Researcher: The target is the chaperone Skp from Halomonadaceae: MRKWMLALAMTGALGTTAGAAQANEVAVLDWQQALLETSSAQQSMNQLKNQLGGQQQQVKALGEEVQKLQQRLQSDGDVMSDSERQGVMKQLRQKGGQFQQQRGQLEQKRAQQEQAFLKQARPKLDRAIEQVVKRHNVDVLVDRNSVIYAGDALDLTQEVTKTFNSLN

The starting minibinder is: MSILDRLMRRSGRSGLIRIALKFMIPFYPDDETAEELEALVDDDDADAEEAYEILSRRFFGFDPD

This is the structural model for those sequences.
């Protein structure tokens, strides 16, 4: 609607400024935002949440336990017997190792879900971008993250998301 | 080379960090941390690597060495 009105104004008012008549030849796109706002991205986040099944709360509790052991050594270490201090240090090594291992398992789940999503979504995002670029006769596409300012009419991010969602 | 391939190359590692931050949200069922993550994912001026480090610490409730 706004592009239609701008095209009419440029045709009737500005025969001498062809650059103004071609306001759609430059566009900006935030491809990360376009991708992350898709319904497929939301579905991938929900799948990850389901896969976690509460394991994130268990790892958090283990981390808090490790913190308590560290604080105990820091506050009471000088007044502990050597036997008590070595016992706490053994617990810290064992629980700290367990915490790091379980945290690594959770980070692996995050990375695997991210990688699976990108692999599936990448060709579809590429098609969505090409369709939107063609619809607007874009001559120059700029990464929005490299731009200090662009008006909303130049920003194709939301249209790319909608186009992605409409593809099978 | 596709348009997306060129965009991804120009974004480099920091573009993938925003995606990684988004995939951290399911680890934080509390509203406060999830809201901070959403704001950082949307903030194109943020230092994504610094944000990733800070939120990784909050996820585990444990400071790195």
């Amino acid at each position: 609607m706004r592009k239609w009105m701008l095209a009419l104004a440029m045709t009737g008012a500005l025969g001498t400024t062809a650059g103004a008549a071609q306001a759609n030849e430059v566009a900006v796109l935030d491809w990360q935002q376009a991708l992350l706002e898709t319904s497929s991205a939301q579905q991938s986040m929900n799948q990850l949440k389901n896969q976690l099944g509460g394991q994130q709360q268990q790892v958090k509790a283990l981390g808090e336990e490790v913190q308590k052991l560290q604080q105990r050594l820091q506050s009471d270490g000088d007044v502990m017997s050597d036997s008590e201090r070595q016992g706490v240090m053994k617990q810290l090594r064992q629980k700290g190792g367990q915490f790091q291992q379980q945290r690594g398992q959770l980070e692996q789940k995050r990375a695997q879900q991210e990688q699976a999503f990108l692999k599936q979504a990448r060709p579809k995002l590429d098609r969505a971008i090409e369709q939107v670029v063609k619809r607007h006769n874009v001559d120059v596409l700029v990464d929005r993250n490299s731009v200090i300012y662009a008006g909303d009419a130049l920003d194709l991010t939301q249209e790319v998301t909608k186009t992605f969602n409409s593809l099978n | 080379m596709s348009i997306l391939d060129r965009l991804m190359r120009r974004s480099g590692r920091s573009g993938l960090i925003r995606i990684a931050l988004k995939f951290m949200i399911p680890f934080y069922p509390d509203d406060e941390t999830a809201e901070e993550l959403e704001a950082l994912v949307d903030d194109d001026d943020a230092d994504a690597e610094e944000a990733y480090e800070i939120l990784s610490r909050r996820f585990f409730g444990f400071d790195p060495d």

Where does it sit?

Modeller: Its first helix lies against the target's W31 and R122 to I129, its second runs past L36, M45, L52 and R110, and its fourth reaches E107. All structures and outcomes here are computed, with no experimental check.

Researcher: Take L4F, L16I and F23L. Binder L4 meets the target's W31, L125 and I129, L16 grazes L118, and F23 lies against M45 and F117. Is predicted binding enhanced?

Modeller: No, greatly diminished, with no reliable placement on the target. Enlarging one hydrophobic anchor while shrinking another may spoil the fit.

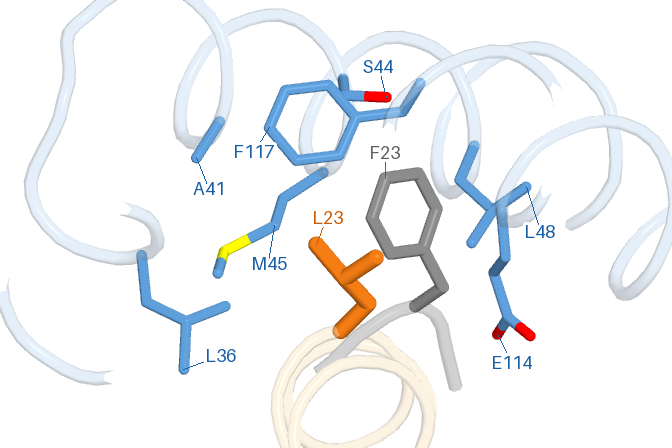
F23L near target M45 and F117, with the old side chain gray, the new one orange and target residues blue. Throughout, dashed lines are the polar contacts of just the one model drawn; only those that persist from model to model count as bonds in the text.

Researcher: Binder F27 touches the target's L48, L52, L106 and R110, F59 brushes Q56 and K60, and F60 meets E107. Would F27L, F59Y and F60Y change predicted binding?

Modeller: Yes, it is stronger, and this becomes the working design. L27 retains target L52 and R110, Y59 hydrogen-bonds to Q56, and Y60 rests on the target's V59, K60 and F99. Tyrosine, a ring with a hydroxyl, plausibly suits this partly polar surface, though the mutations share the credit.

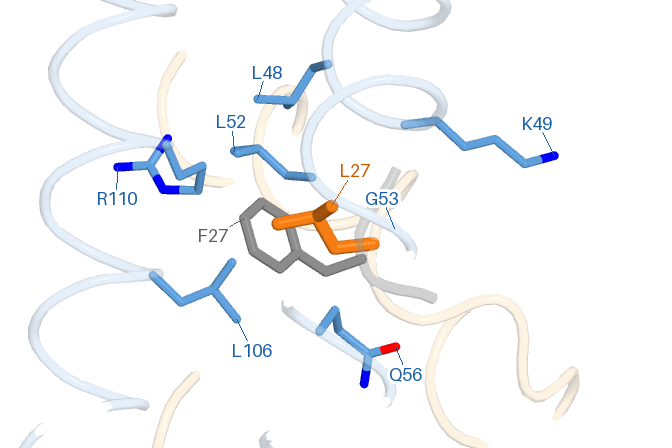
F27L near target L48, L52 and R110.

Researcher: What are L7H, A20E and L27Y likely to do? Binder L7 touches target W31 and D143, A20's backbone hydrogen-bonds to R110, and L27 meets L52 and R110.

Modeller: Likely diminish binding sharply; no dependable complex emerges. Bulkier, more polar rings may fit poorly where the leucines sat.

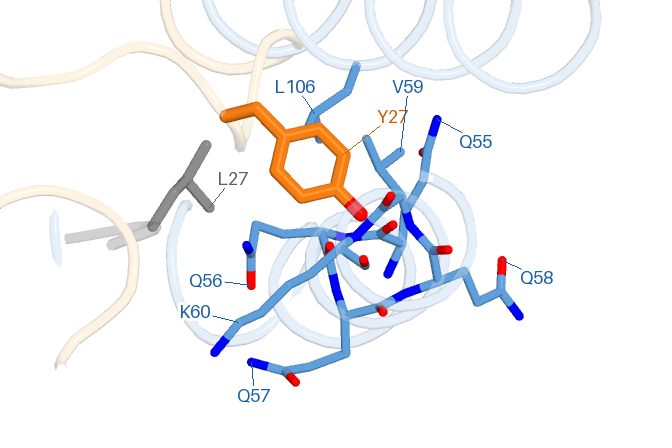
L27Y near target Q56 and L106, with the variant overlaid on the earlier pose.

Researcher: Do A20D, P26G and Y59I enhance predicted binding? Binder A20 bonds to target R110, P26 touches M45, and Y59 meets Q56 and K60.

Modeller: No, it falls steeply. D20 sits by the target's like-charged E114 without a salt bridge to R110, G26 hardly reaches M45, and I59 loses steady contact. Glycine may also loosen the helix.

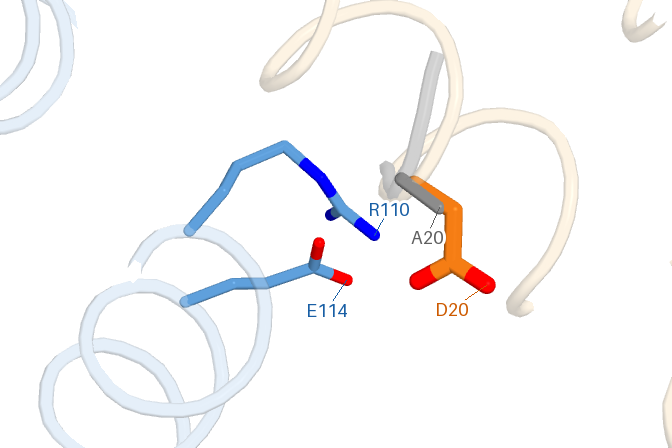
A20D beside target R110 and E114.

Researcher: Would A20E, E50D and R58E alter predicted binding? Binder A20 has its backbone bond to target R110, while E50 and R58 make no lasting contact.

Modeller: Yes, it strengthens, and the working design takes all three. E20 forms a salt bridge with target R110 despite nearby E114, probably because glutamate reaches farther than aspartate. D50 and E58 stay off the interface but could matter indirectly. A20E evidently can be accommodated, which points to L7H or L27Y in its earlier setback.

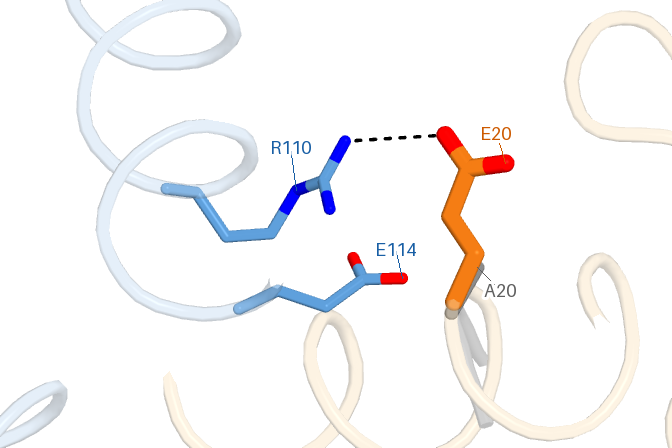
A20E beside target R110 and E114.

Researcher: What should R10A, P26A and F62I do? Binder R10 has no steady partner, P26 touches target M45, and F62 covers G63, V66, Q67 and F99.

Modeller: Likely diminish binding. A26 and I62 keep the same partners, and A10 just brushes target D143, so the contacts offer no clear explanation.

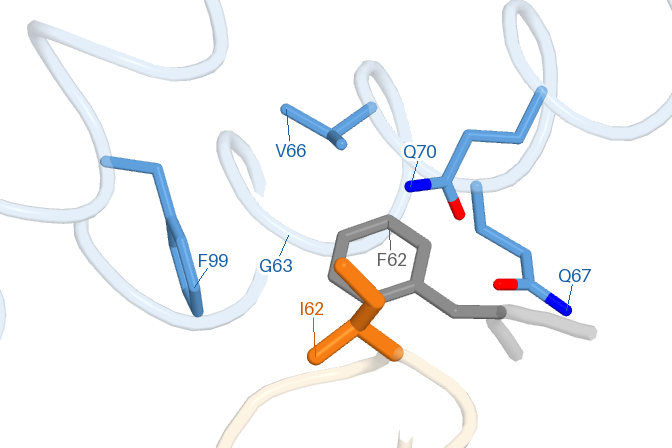
F62I near target V66, Q67 and F99.

Researcher: Is predicted binding enhanced by I3T, K22H and Y28L? Binder I3 rests on target I129 and V133, K22 on L36, and Y28 on Q56.

Modeller: No, diminished. T3 gains a hydrogen bond to target E130 but gives up V133, H22 keeps L36, and L28 loses contact. The new bond may not repay the lost packing.

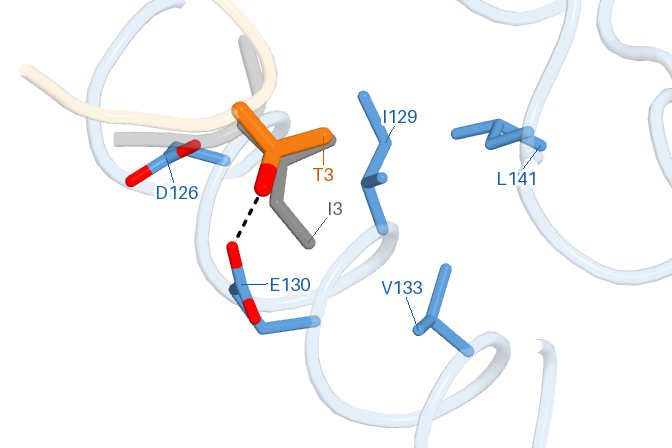
I3T near target I129, E130 and V133.

Researcher: Binder L7 touches target W31 and D143, F23 spans S44, M45, L48, E114 and F117, and P26 meets M45. Would L7I, F23I and P26K shift predicted binding?

Modeller: Yes, it is weaker. I7 keeps only target W31, I23 picks up L36 but loses S44, L48 and F117, and K26 stays on M45. Isoleucine seems unable to span what the ring did.

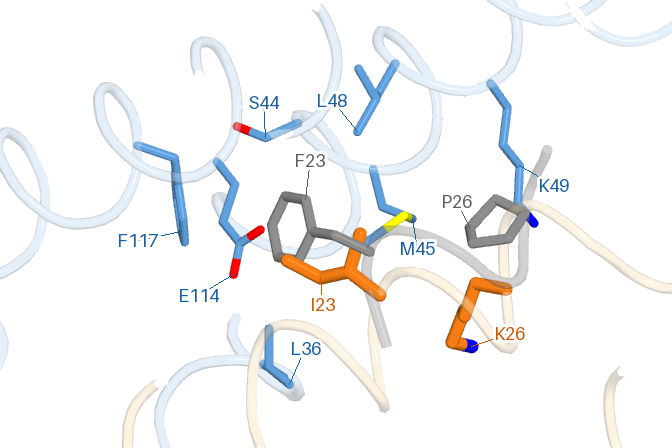
F23I and P26K near target L36, M45 and F117.

Researcher: What are S2L, E20A and Y59F likely to do? Binder S2 hydrogen-bonds to target D126, E20 pairs with R110, and Y59 leans on K60.

Modeller: Likely diminish binding greatly. L2 loses the hydrogen bond, A20 offers target R110 only its backbone, and F59 merely skims F99. Stripping these polar groups together probably accounts for it.

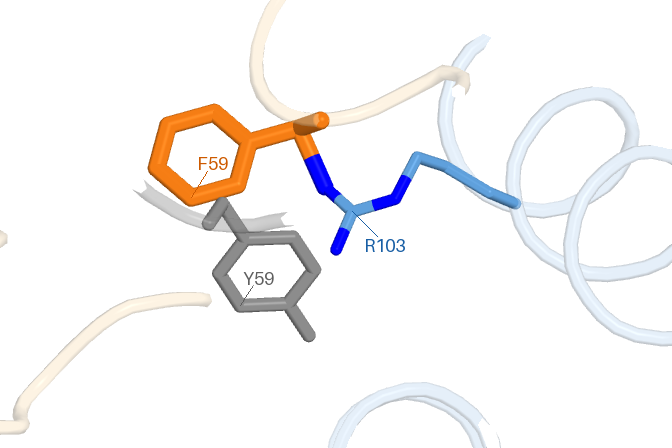
Y59F near target R103, with the old binder overlaid on the new pose.

Researcher: Do L4V, G15L and L16R enhance predicted binding? Binder L4 nestles among target W31, R122, L125, D126 and I129, while G15 grazes Q32 and L16 grazes W31, E114 and L118.

Modeller: No, it is much diminished. L15 engages target Q32 and R16 stays peripheral, but V4 loses W31 and I129, presumably being too short.

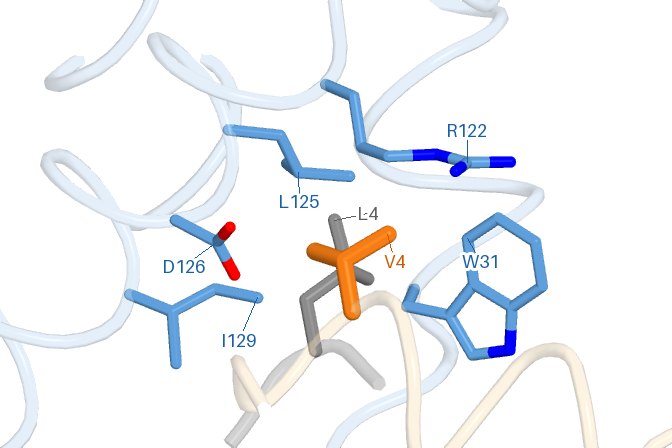
L4V near target W31, L125 and I129.

Researcher: Would L7M, M24I and Y28V make a predicted difference? Binder L7 meets target W31 and D143, M24 meets R110, and Y28 meets Q56.

Modeller: Yes, binding is far weaker. M7 adds target L29, I24 keeps R110, and V28 lets go of Q56. Binder L4 and S11 also lose hydrogen bonds, suggesting a disturbed first helix.

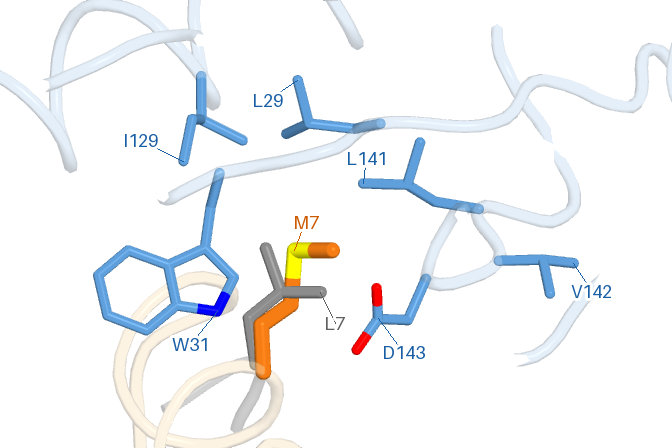
L7M near target L29, W31 and D143.

Researcher: What about I19S, F62N and D63H? Binder I19 touches target W31, Q32, L36 and L118, F62 lies by V66 and F99, and D63 skims Q74.

Modeller: They likely diminish binding severely, and the binder shifts. S19 retains only target Q32, N62 hydrogen-bonds to Q67, and H63 meets R103. Small polar side chains probably leave both hydrophobic patches uncovered.

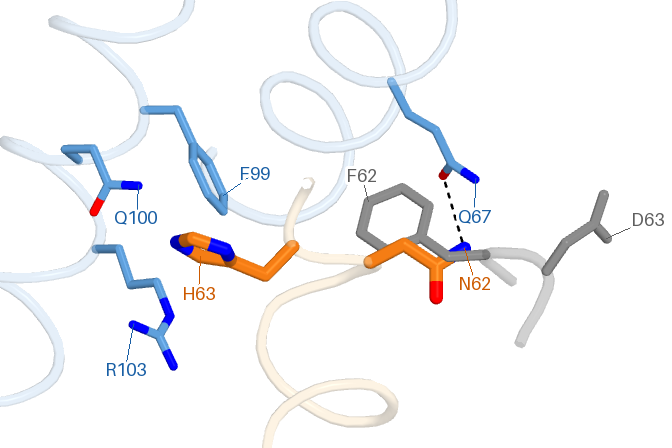
F62N and D63H near target Q67, F99 and R103, with the old binder overlaid on the new pose.

Researcher: Is predicted binding enhanced by I3M, L7F and Y59Q? Binder I3 touches target I129 and V133, L7 touches W31 and D143, and Y59 touches K60.

Modeller: No, diminished. M3 keeps its partners and F7 adds target L29, L141 and V142, but Q59 only brushes K60. The wider reach may not offset losing the tyrosine.

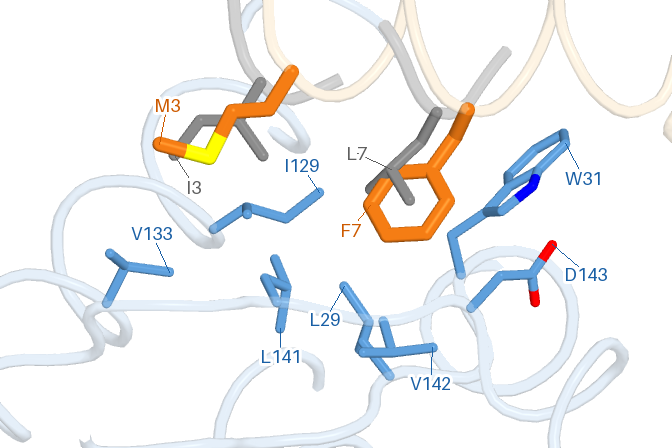
L7F and I3M near target W31, V133 and L141.

Researcher: Would S11E, F23L and L27D change predicted binding? Binder S11 hydrogen-bonds to target W31, Q32 and D143, F23 lies by M45 and F117, and L27 by L48 and L52.

Modeller: Yes, it is much weaker, with no trustworthy placement. E11 would plausibly be repelled by target D143, and D27 would put charge against leucines.

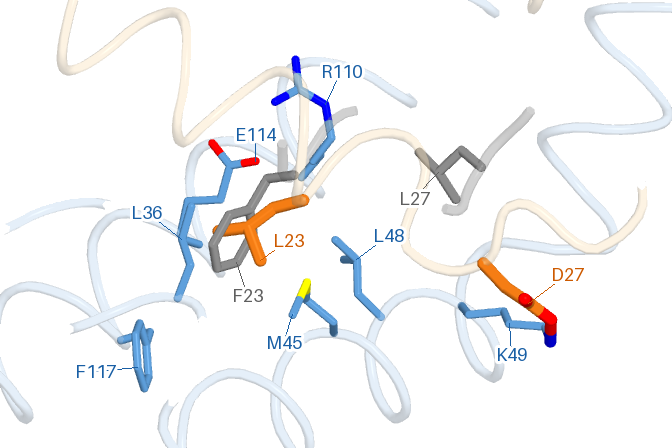
F23L and L27D near target M45, L48 and R110.

Researcher: What are F23Y, M24D and Y52N likely to do? Binder F23 sits between target M45 and F117, M24 touches R110, and Y52 touches E107.

Modeller: Likely diminish binding drastically, leaving the arrangement uncertain. Each mutation adds polarity where a side chain was packing, which may be costly.

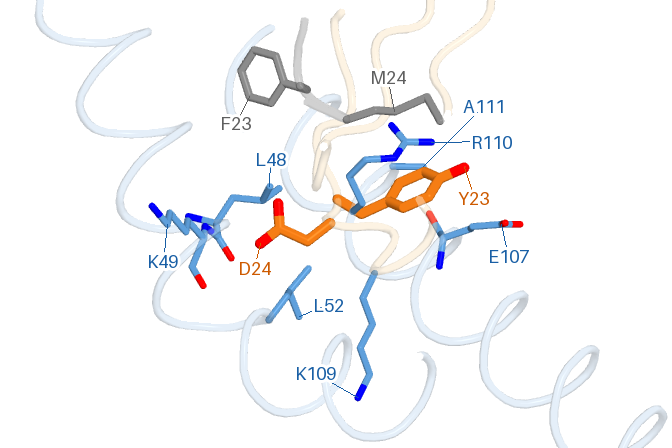
F23Y and M24D near target L48 and R110, with the variant overlaid on the earlier pose.

Researcher: Do L16Q, Y59R and F62H enhance predicted binding? Binder L16 grazes target L118, Y59 rests on K60, and F62 on V66 and F99.

Modeller: No, it drops sharply, and no credible complex appears. R59 might repel the target's K60, and histidine may be too polar for the V66 patch.

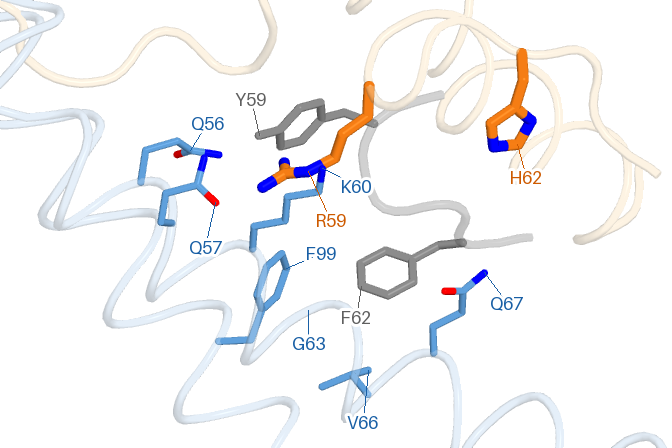
F62H and Y59R near target K60, V66 and F99, with the variant overlaid on the earlier pose.

Researcher: Binder L7 meets target W31, Y52 meets E107, and Y60 hydrogen-bonds to Q56 while touching the target's V59, K60, F99 and R103. Would L7Q, Y52F and Y60R alter predicted binding?

Modeller: Yes, it is far weaker, without a convincing placement. R60 would bring positive charge near the target's K60 and R103, and Q7 probably covers W31 poorly.

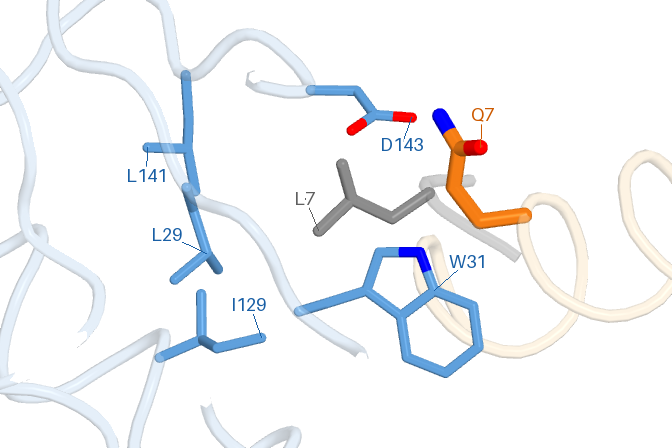
L7Q near target W31 and D143.

Researcher: What should M8L, R18M and F62Y do? Binder M8 touches target W31 and R122, R18 forms a salt bridge with D30, and F62 covers G63, V66, Q67 and F99.

Modeller: Likely diminish binding greatly. L8 loses target R122, M18 cannot pair with D30, and Y62 bonds to Q70 but leaves V66 and Q67. The lost salt bridge and packing may both contribute.

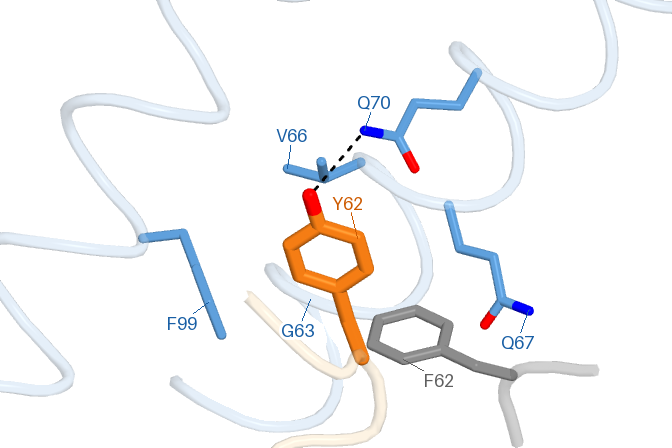
F62Y near target V66, Q70 and F99, with the old binder overlaid on the new pose.

Researcher: Which design comes out best?

Modeller: The working design with A20E, F27L, E50D, R58E, F59Y and F60Y, predicted to bind better than the start and with a confidently modelled interface: MSILDRLMRRSGRSGLIRIELKFMIPLYPDDETAEELEALVDDDDADAEDAYEILSREYYGFDPD

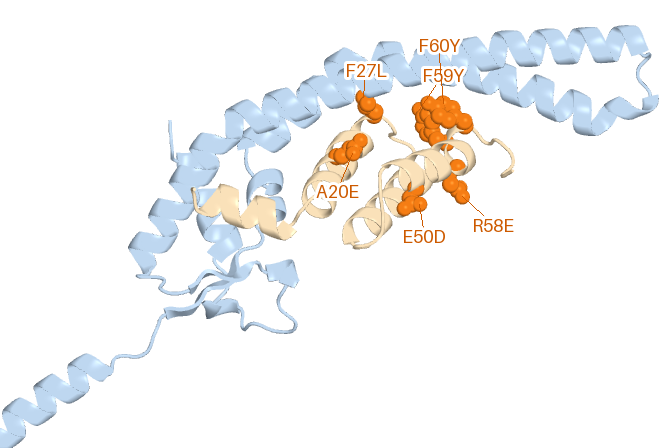
The final complex, with the target pale blue, the binder pale orange and changed side chains as orange spheres.

Researcher: What does this target want from a binder?

Modeller: Mutations came in groups, so individual preferences are inferred. The predictions favor hydrophobic binder residues I3, L4, L7, M8 and I19 around the target's W31 and I129, F23 between M45 and F117, L27 against L48 and L52, and F62 over V66 and F99. Binder tyrosines at 59 and 60 suit the mixed surface around the target's Q56 and K60. Polar support comes from binder S2 to target D126, D5 to R122, S11 to D143, R18 to D30 and E20 to R110.

They disfavor shrinking the hydrophobic anchors or making them polar, removing those salt bridges, and placing positive charge beside the target's K60 and R103. An added contact elsewhere does not reliably make up for such losses.